Tuning a minibinder against an SMI1/KNR4 family protein

The target, an SMI1/KNR4 family protein from Gammaproteobacteria: MKYITDLIEKIEGKGHELFWYGSASSDEILELEKLVGVNLSTSFKSFLSQFGGGGVVESEISGIEENTASSDNGRSVYGDTLTCREDYSLPKYLVVIFFKDDEICWCLDSTDVNSEGEYAVVSYSLFERRIDNRIATSFSQFFMDYLELRAA

The starting minibinder: MRRVRREVREYVKERAREFAERKGARLAFLSVRVYGADGELLLDPDDDRNYIASDGGSVAVELSSAVLDAVEDFDPSLLELEFTPVR

Co-folded model of the target and the binder:
Amino acid sequence: MKYITDLIEKIEGKGHELFWYGSASSDEILELEKLVGVNLSTSFKSFLSQFGGGGVVESEISGIEENTASSDNGRSVYGDTLTCREDYSLPKYLVVIFFKDDEICWCLDSTDVNSEGEYAVVSYSLFERRIDNRIATSFSQFFMDYLELRAA
Amino acid sequence: MRRVRREVREYVKERAREFAERKGARLAFLSVRVYGADGELLLDPDDDRNYIASDGGSVAVELSSAVLDAVEDFDPSLLELEFTPVR
């Protein structure tokens, strides 16, 4: 937590604009799991609980908007996941956490579980309709990478 | 437009894989300079925010919409890529 706070301060110090959606309640995180049909990993639930979603503007991590799991006005896990399921044949075991320009679709993969019980983060090819490659072994690794890139 | 954007992304991704293997870098910035067919500079990377992450032999690339919007037709000779390792 302290290291994450330090990275965020560095990102702000570089002049990047940050926007966090705000803490999501445990009830709405549970509702999101029901809506997408997948139990979320501990590190991603911690992120939703602490930040709700967001990050550097124009590179927002999908989340829960206004503490309402079914909201889909911006980059929401519910909205992005449903859109990719409906429009790009996203498998039901993938949950979208980063969706940009109808090109980038990065997901938690509930079938690719590391030794700590965390889901891998994978790239899903919208054109080829299949997993392209692994990005990180957990959301916490993904989030650390995300912050370190923008702080450097 | 979708086809051109996909071609640009695939080209950049392959170049990023080569860079990641050569440098052993897991995280990198990418600066992209885009030229027009007549040699005019269409995109200067001064404020370009493109990012690369790799895991083993695989790479993921976050390419800014400024790069994608600047390319009219896919021609690798009109793209200059500069990678800067972070980790």
């Amino acid at each position: 937590m302290k290291y994450i706070t330090d990275l965020i301060e560095k990102i702000e110090g570089k002049g990047h604009e940050l926007f966090w959606y705000g803490s999501a309640s445990s009830d709405e995180i549970l509702e999101l799991e029901k809506l997408v049909g997948v139990n979320l990993s501990t590190s991603f639930k911690s992120f939703l609980s602490q930040f709700g979603g967001g990050g550097v503007v124009e590179s927002e991590i999908s989340g829960i908007e206004e503490n309402t799991a079914s909201s889909d006005n911006g980059r929401s896990v519910y909205g992005d996941t449903l859109t990719c399921r409906e429009d790009y044949s996203l498998p039901k075991y993938l949950v979208v956490i980063f969706f940009k320009d109808d090109e980038i679709c990065w997901c938690l993969d509930s079938t690719d579980v590391n030794s700590e019980g965390e889901y891998a983060v994978v790239s899903y090819s919208l054109f080829e309709r299949r997993i392209d490659n692994r990005i990180a072994t957990s959301f916490s690794q993904f989030f650390m990478d995300y912050l370190e890139l923008r702080a450097a | 437009m979708r086809r051109v954007r996909r071609e640009v992304r695939e080209y950049v991704k392959e170049r990023a894989r080569e860079f990641a293997e050569r440098k052993g870098a897991r995280l990198a910035f990418l600066s992209v300079r885009v030229y027009g067919a007549d040699g005019e500079l269409l995109l200067d990377p001064d404020d370009d925010r493109n990012y690369i992450a790799s895991d083993g032999g695989s790479v993921a690339v976050e390419l800014s919409s400024a790069v994608l919007d600047a390319v009219e037709d896919f021609d690798p000779s009109l793209l200059e890529l500069e990678f800067t390792p972070v980790r």

The site on the target combines a sheet bearing Phe98, Ile104, Trp106 and Ile135, a helix bearing Asp145, Leu149 and Arg150, and a flank with Glu103, Phe127 and Glu128. The binder has 87 residues, so higher numbers always belong to the target, and lower-numbered target residues are labelled as such. All structures are computed, and every effect reported comes from a prediction model's interface score, not from measurement. Each design is built on the best so far, called the baseline.

The first change is Arg6→His, in the binder's first helix, where the arginine lies against target Phe127 and forms a salt bridge with Glu128. Predicted affinity increases greatly, and this becomes the baseline. The histidine rests on both residues and hydrogen-bonds to Glu128, while binder Leu68 comes to lie against Glu103. A compact polar ring probably fits this spot better than a long, flexible chain.

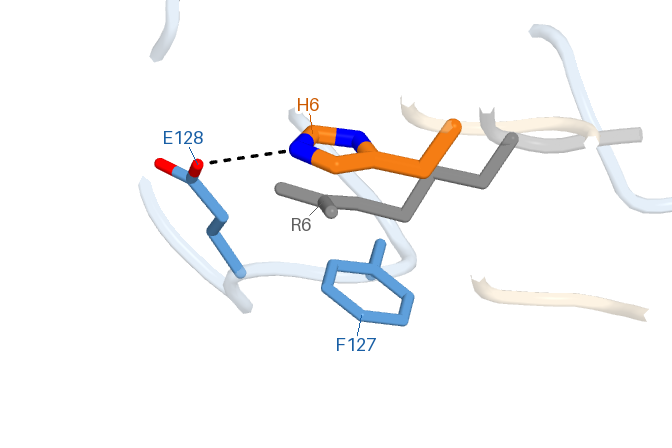
Arg6→His beside Phe127 and Glu128, with the old side chain gray, the new one orange and target residues blue. The close-ups each come from a single predicted structure, whose polar contacts are dashed; the discussion ignores those that don't recur across predictions.

Next comes His6→Arg + Glu62→Asp. His6 touches Phe127 and Glu128. Glu62, on the binder's third strand, lies across Phe98, Ile104 and Trp106, pairs with Lys100 and Arg150, and hydrogen-bonds to target Ser59. The design is predicted to bind far more weakly. The shorter aspartate keeps the polar links but loses Ile104 and Trp106, and Arg6 holds only Phe127. Undoing the histidine could explain the drop by itself, so the aspartate's share is unknown.

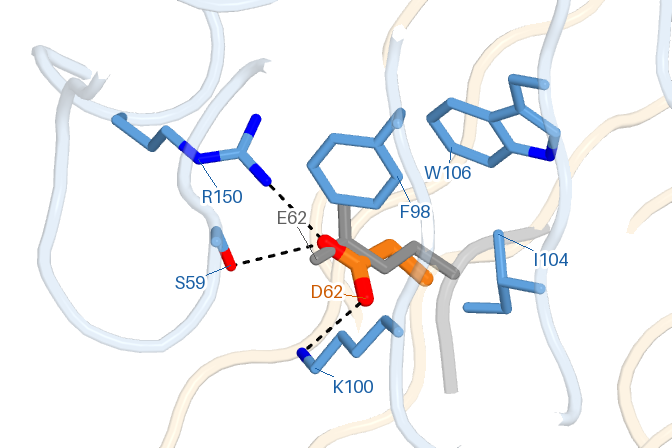
Glu62→Asp among target Ser59, Phe98, Lys100, Ile104, Trp106 and Arg150.

Leu63→Phe alters a third-strand residue that only grazes target Ile104. The calculation disfavors it. The phenylalanine is no more engaged, and the only new contact is between binder Arg9 and Glu103, so the contacts do not explain the loss.

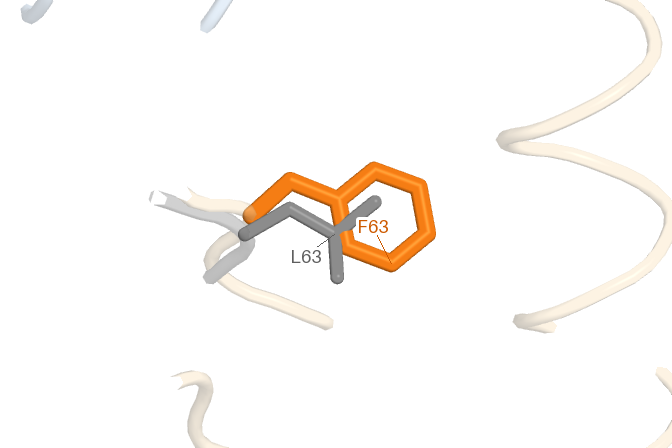
Leu63→Phe, with no target residue near enough to draw.

In Ala28→Lys + Tyr51→Phe, the first-strand alanine is just within reach of Leu149, and the second-strand tyrosine lies on Leu149 and Arg150. Predicted affinity decreases sharply. Phe51 keeps the tyrosine's contacts and Lys28 pairs with Asp145, but binder Arg26 loses that same partner and His6 lets go of Glu128. The lysine may merely displace an existing salt bridge, though the missing hydroxyl could also matter.

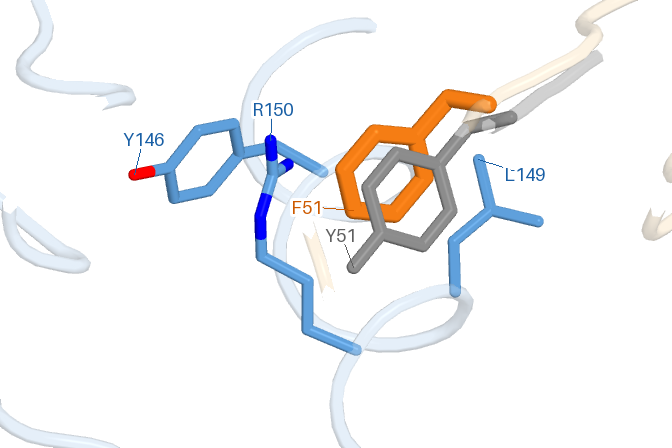
Tyr51→Phe beside target Tyr146, Leu149 and Arg150.

Lys13→Arg + Phe29→Ile replaces a first-helix lysine paired with Asp132 and a first-strand ring resting on Ala152. The result is superior by the score, and both changes enter the baseline. Arg13 hydrogen-bonds to Asn133 instead, Ile29 only brushes Leu149 and Ala152, and binder Ser58 gains a hydrogen bond to the backbone of Arg134. The binder may sit better along that target strand, but neither change can be credited alone.

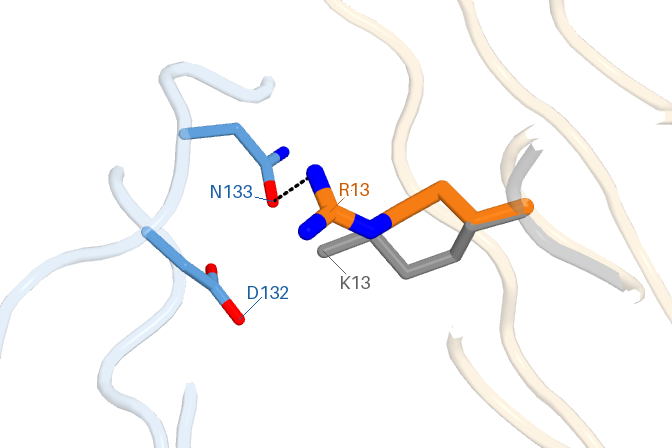
Lys13→Arg near target Asp132 and Asn133.

Gly36→Ser falls in a binder loop with no lasting contact with the target. It is predicted to be harmless but no help, and the baseline stays. The serine does not engage the target either, which likely explains the indifference.

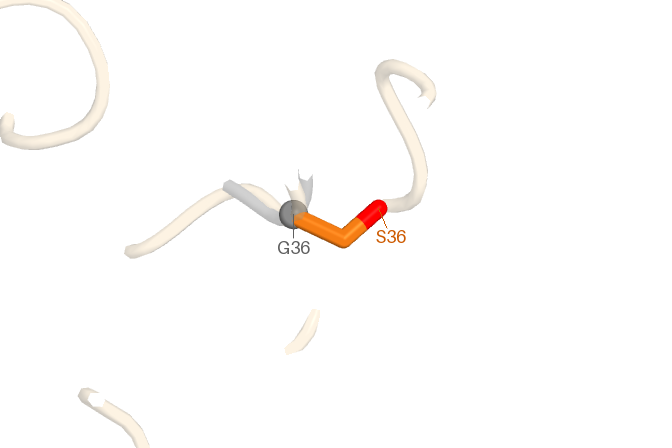
Gly36→Ser, with no target residue within drawing range.

Tyr51→Phe + Arg87→Tyr combines the tyrosine on Leu149 and Arg150 with the binder's terminal arginine, which pairs with Glu148. This design is inferior by the score. Phe51 again preserves its contacts, while Tyr87 finds no steady partner. The lost salt bridge is a plausible cause, although Phe51 has now appeared in two losing designs and cannot be cleared.

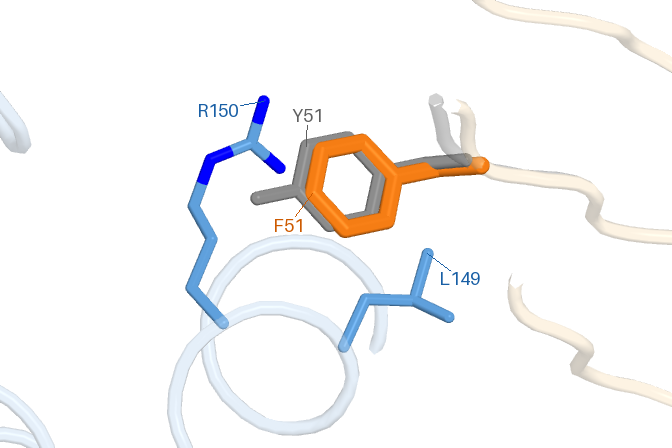
Tyr51→Phe against target Leu149 and Arg150.

Glu62→Leu + Leu68→Glu trades an acid and a leucine. Glu62 spans the target's hydrophobic patch and pairs with Lys100 and Arg150, while Leu68, in the binder's second helix, leans on Glu103. The calculation strongly disfavors the trade. Leu62 still covers Phe98, Ile104 and Trp106 but cannot form salt bridges, and Glu68 puts a negative charge next to Glu103. Both electrostatic effects probably hurt.

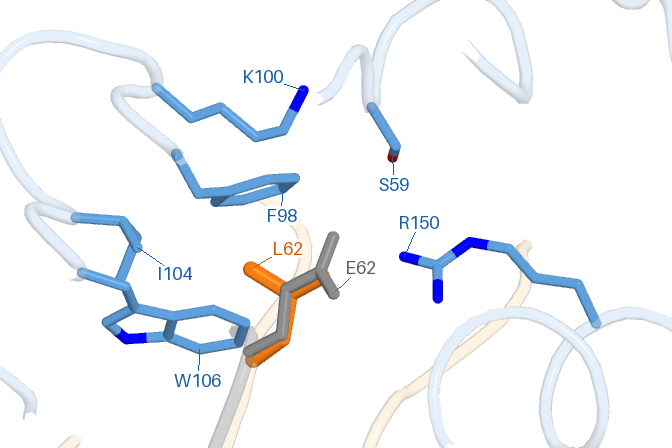
Glu62→Leu amid target Ser59, Phe98, Lys100, Ile104, Trp106 and Arg150.

Arg3→Met + Arg5→Asn acts near the start of the first helix, where Arg3 hardly reaches Phe127 and Arg5 forms a salt bridge with Glu103. The design is predicted to bind more tightly and becomes the baseline. Met3 settles on Phe127 as binder Arg2 leaves it, and Asn5 lies against Glu103 and hydrogen-bonds to it. Methionine suits an aromatic neighbor, and close fit may count for more here than charge, though the two changes are not separated.

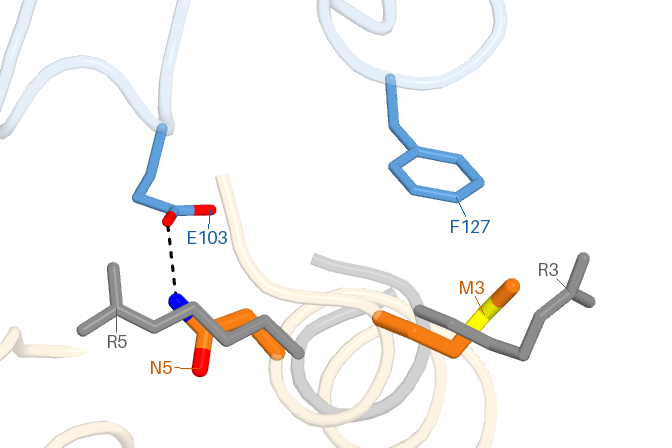
Arg3→Met and Arg5→Asn with target Phe127 and Glu103.

With Ala60→Tyr + Leu68→Asn, the residues replaced are a third-strand alanine on Ile135 and the leucine against Glu103. The pair is predicted to be very harmful. Tyr60 reaches Trp106 as well as Ile135, and Asn68 hydrogen-bonds to Glu103, but binder Ser58 loses Arg134 and binder Val86 loses Leu149. The large ring may prop the surfaces apart, or the leucine's nonpolar contact may be missed.

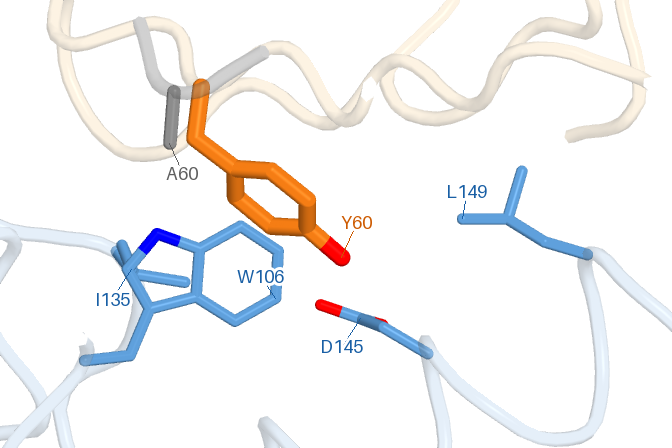
Ala60→Tyr near target Trp106, Ile135, Asp145 and Leu149.

His6→Arg now appears alone, removing the ring that rests on Phe127 and Glu128. Predicted affinity decreases. The arginine keeps Phe127 and forms a salt bridge with Glu128, yet binder Met3 and Asn5 lose their close packing on Phe127 and Glu103. This suggests that histidine helps seat the whole start of the helix, which is worth more than the charge pair.

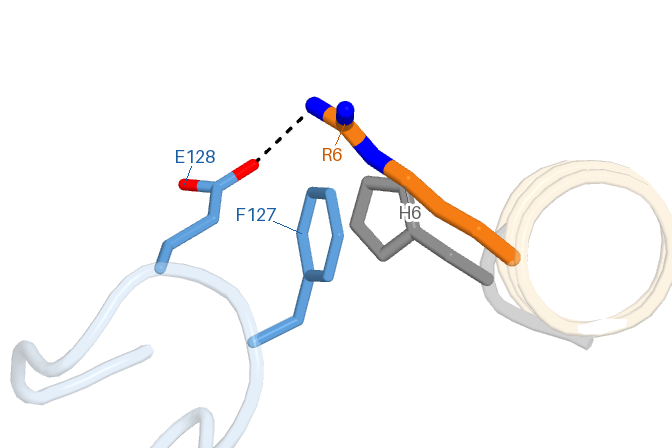
His6→Arg beside target Phe127 and Glu128.

Asn5→His + Arg26→Lys changes the asparagine bonded to Glu103 and the first-strand arginine paired with Asp145. Predicted affinity is essentially unchanged, so neither is kept. His5 reproduces the asparagine's contacts, while Lys26 has no stable partner. Unless the effects cancel, position 5 accepts either polar residue and the salt bridge to Asp145 is dispensable.

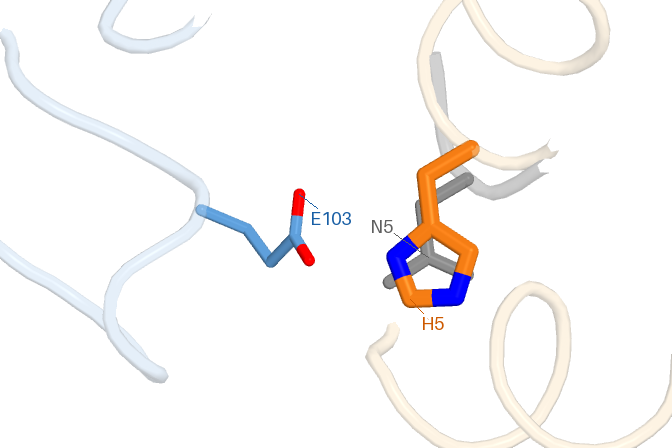
Asn5→His next to target Glu103.

Arg9→Lys concerns another first-helix residue, which lies against Glu103 and forms a salt bridge with it. The score puts this design level with the baseline, which stands. Lysine retains the salt bridge and hydrogen-bonds to the backbone of Glu103, so either positive side chain appears to serve.

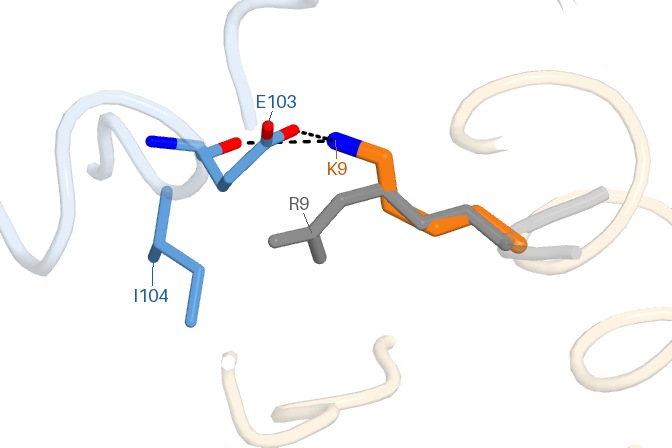
Arg9→Lys near target Glu103 and Ile104.

In Arg26→Asn + Ile52→Glu, the arginine pairs with Asp145 and the second-strand isoleucine skims Leu149. The design is far inferior by the score. Asn26 has no steady contact, Glu52 remains marginal, and binder Val86 comes off Leu149. Since Lys26 gave up the same salt bridge without evident cost, suspicion falls on placing an acid near the hydrophobic Leu149. Unlike lysine, however, asparagine also removes a positive charge.

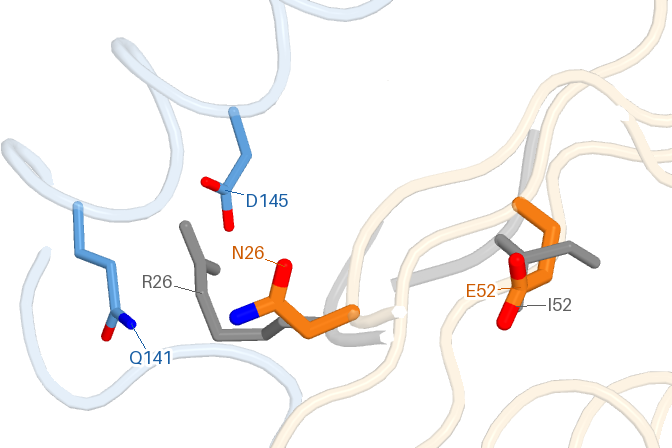
Arg26→Asn and Ile52→Glu, with target Gln141 and Asp145.

His6→Arg + Arg13→Lys restores two starting residues, in place of the histidine on Phe127 and Glu128 and the arginine bonded to Asn133. It is predicted to bind more weakly. Lys13 keeps Asn133 and adds a salt bridge with Asp132, but Arg6 touches only Phe127, and Met3 and Asn5 loosen again. The result resembles that of Arg6 alone, making position 6 the likelier cause.

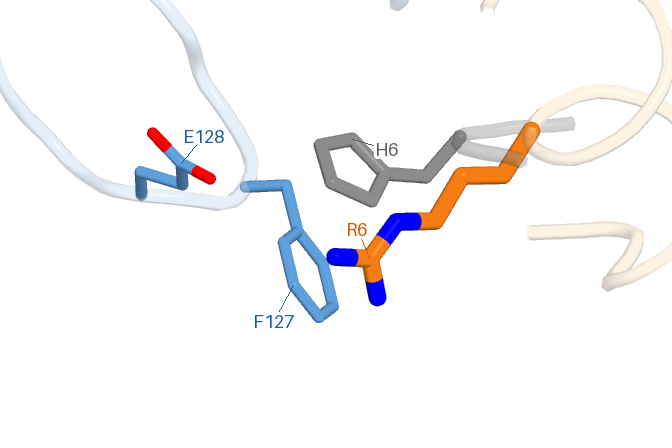
His6→Arg with target Phe127 and Glu128.

Leu27→Phe + Arg87→Leu alters two residues facing the target helix: the first-strand leucine lies on Asp145 and Leu149, and the arginine pairs with Glu148. The calculation heavily disfavors this design and cannot place it on the target with confidence, so no new contacts can be trusted. Crowding at position 27 and loss of the terminal charge pair are both possible reasons.

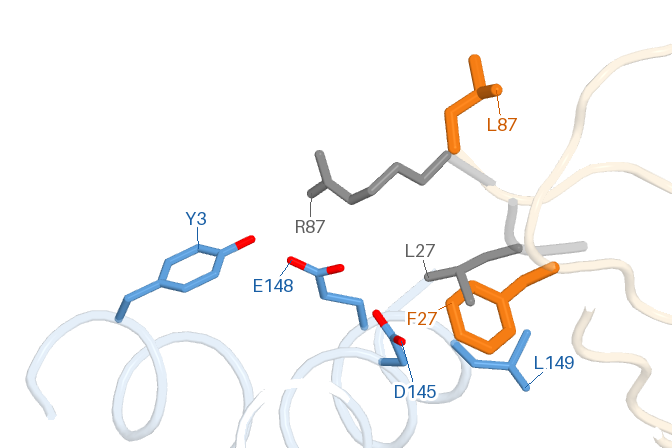
Leu27→Phe and Arg87→Leu, with target Tyr3, Asp145, Glu148 and Leu149.

Ser58→Gln lengthens the third-strand residue that hydrogen-bonds to the backbone of Arg134. The change is predicted to be harmless, without earning a place in the baseline. Glutamine keeps that bond and adds contact with Asn133, while binder Val86 slips off Leu149. The position seems to accept a short or a long polar side chain.

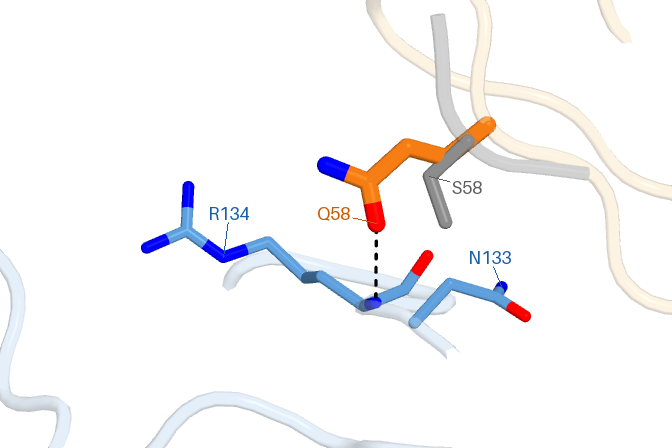
Ser58→Gln beside target Asn133 and Arg134.

Ile52→Val + Ala60→Val involves the isoleucine at the fringe of Leu149 and the alanine on Ile135. Predicted affinity holds about steady, and the baseline is retained. Val52 stays peripheral. Val60 extends to Trp106 and Asn133, but binder Val59 loses its backbone hydrogen bond to Asn133. The extra packing may be offset by poorer pairing between the strands.

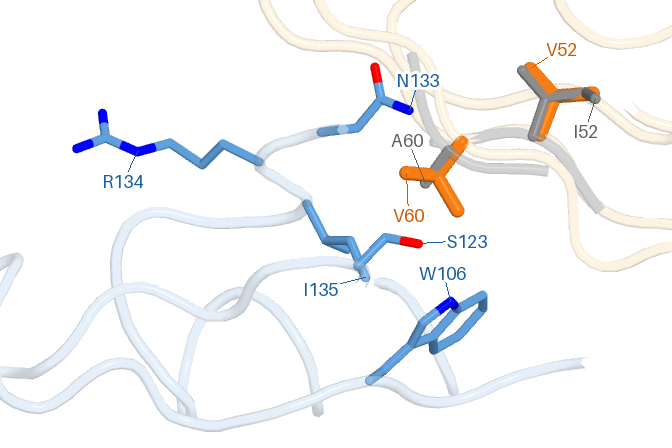
Ala60→Val and Ile52→Val, with target Trp106, Asn133, Arg134 and Ile135.

Arg13→Val + Asp55→Ala removes the arginine bonded to Asn133 and a second-strand aspartate that lightly touches Arg134, Ile135 and Thr137. The calculation has no real preference, and neither change is adopted. Val13 makes no consistent contact, and Ala55 stays at the margin. Arg13's hydrogen bond therefore seems to contribute little, despite arriving in an improved design.

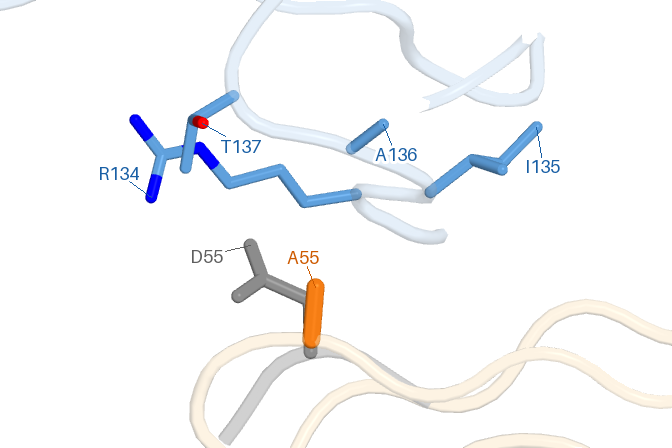
Asp55→Ala near target Arg134, Ile135, Ala136 and Thr137.

The best design overall carries Arg3→Met + Arg5→Asn + Arg6→His + Lys13→Arg + Phe29→Ile. It is predicted to bind far more tightly than the start, with a confidently modelled interface.

Its sequence is: MRMVNHEVREYVRERAREFAERKGARLAILSVRVYGADGELLLDPDDDRNYIASDGGSVAVELSSAVLDAVEDFDPSLLELEFTPVR

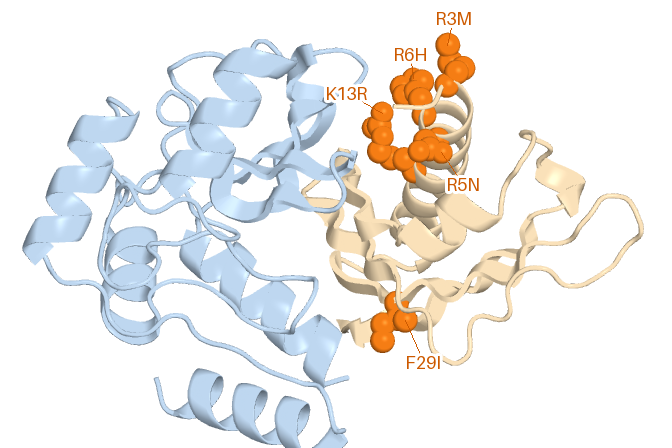
The final complex, with the target pale blue, the binder pale orange and side chains that differ from the start as orange spheres.

Against this target, the predictions favor close fit over added charge in the binder's first helix. Histidine at position 6, against Phe127 and Glu128, is the best-supported choice, beating arginine even when arginine forms a salt bridge. They also favor methionine at 3 on Phe127 together with asparagine or histidine at 5 beside Glu103. Position 9 can meet Glu103 with arginine or lysine, and position 13 is permissive.

On the target's sheet, the favored arrangement has binder Glu62 covering Phe98, Ile104 and Trp106 while pairing with Lys100 and Arg150. It also has alanine or valine at 60 over Ile135, a hydrogen-bonding side chain at 58, and leucine at 63 and 68. Along the target's helix, binder Leu27, Tyr51 and Val86 gather around Leu149, with isoleucine or valine at 52 nearby and Arg87 meeting Glu148.

The predictions argue against bulky rings at binder positions 27, 60 and 63, acids at 52 and 68, lysine at 28, and removing the charge at 62 or 87. Apart from position 63, those warnings come from paired changes, so each is less certain than the preference for His6.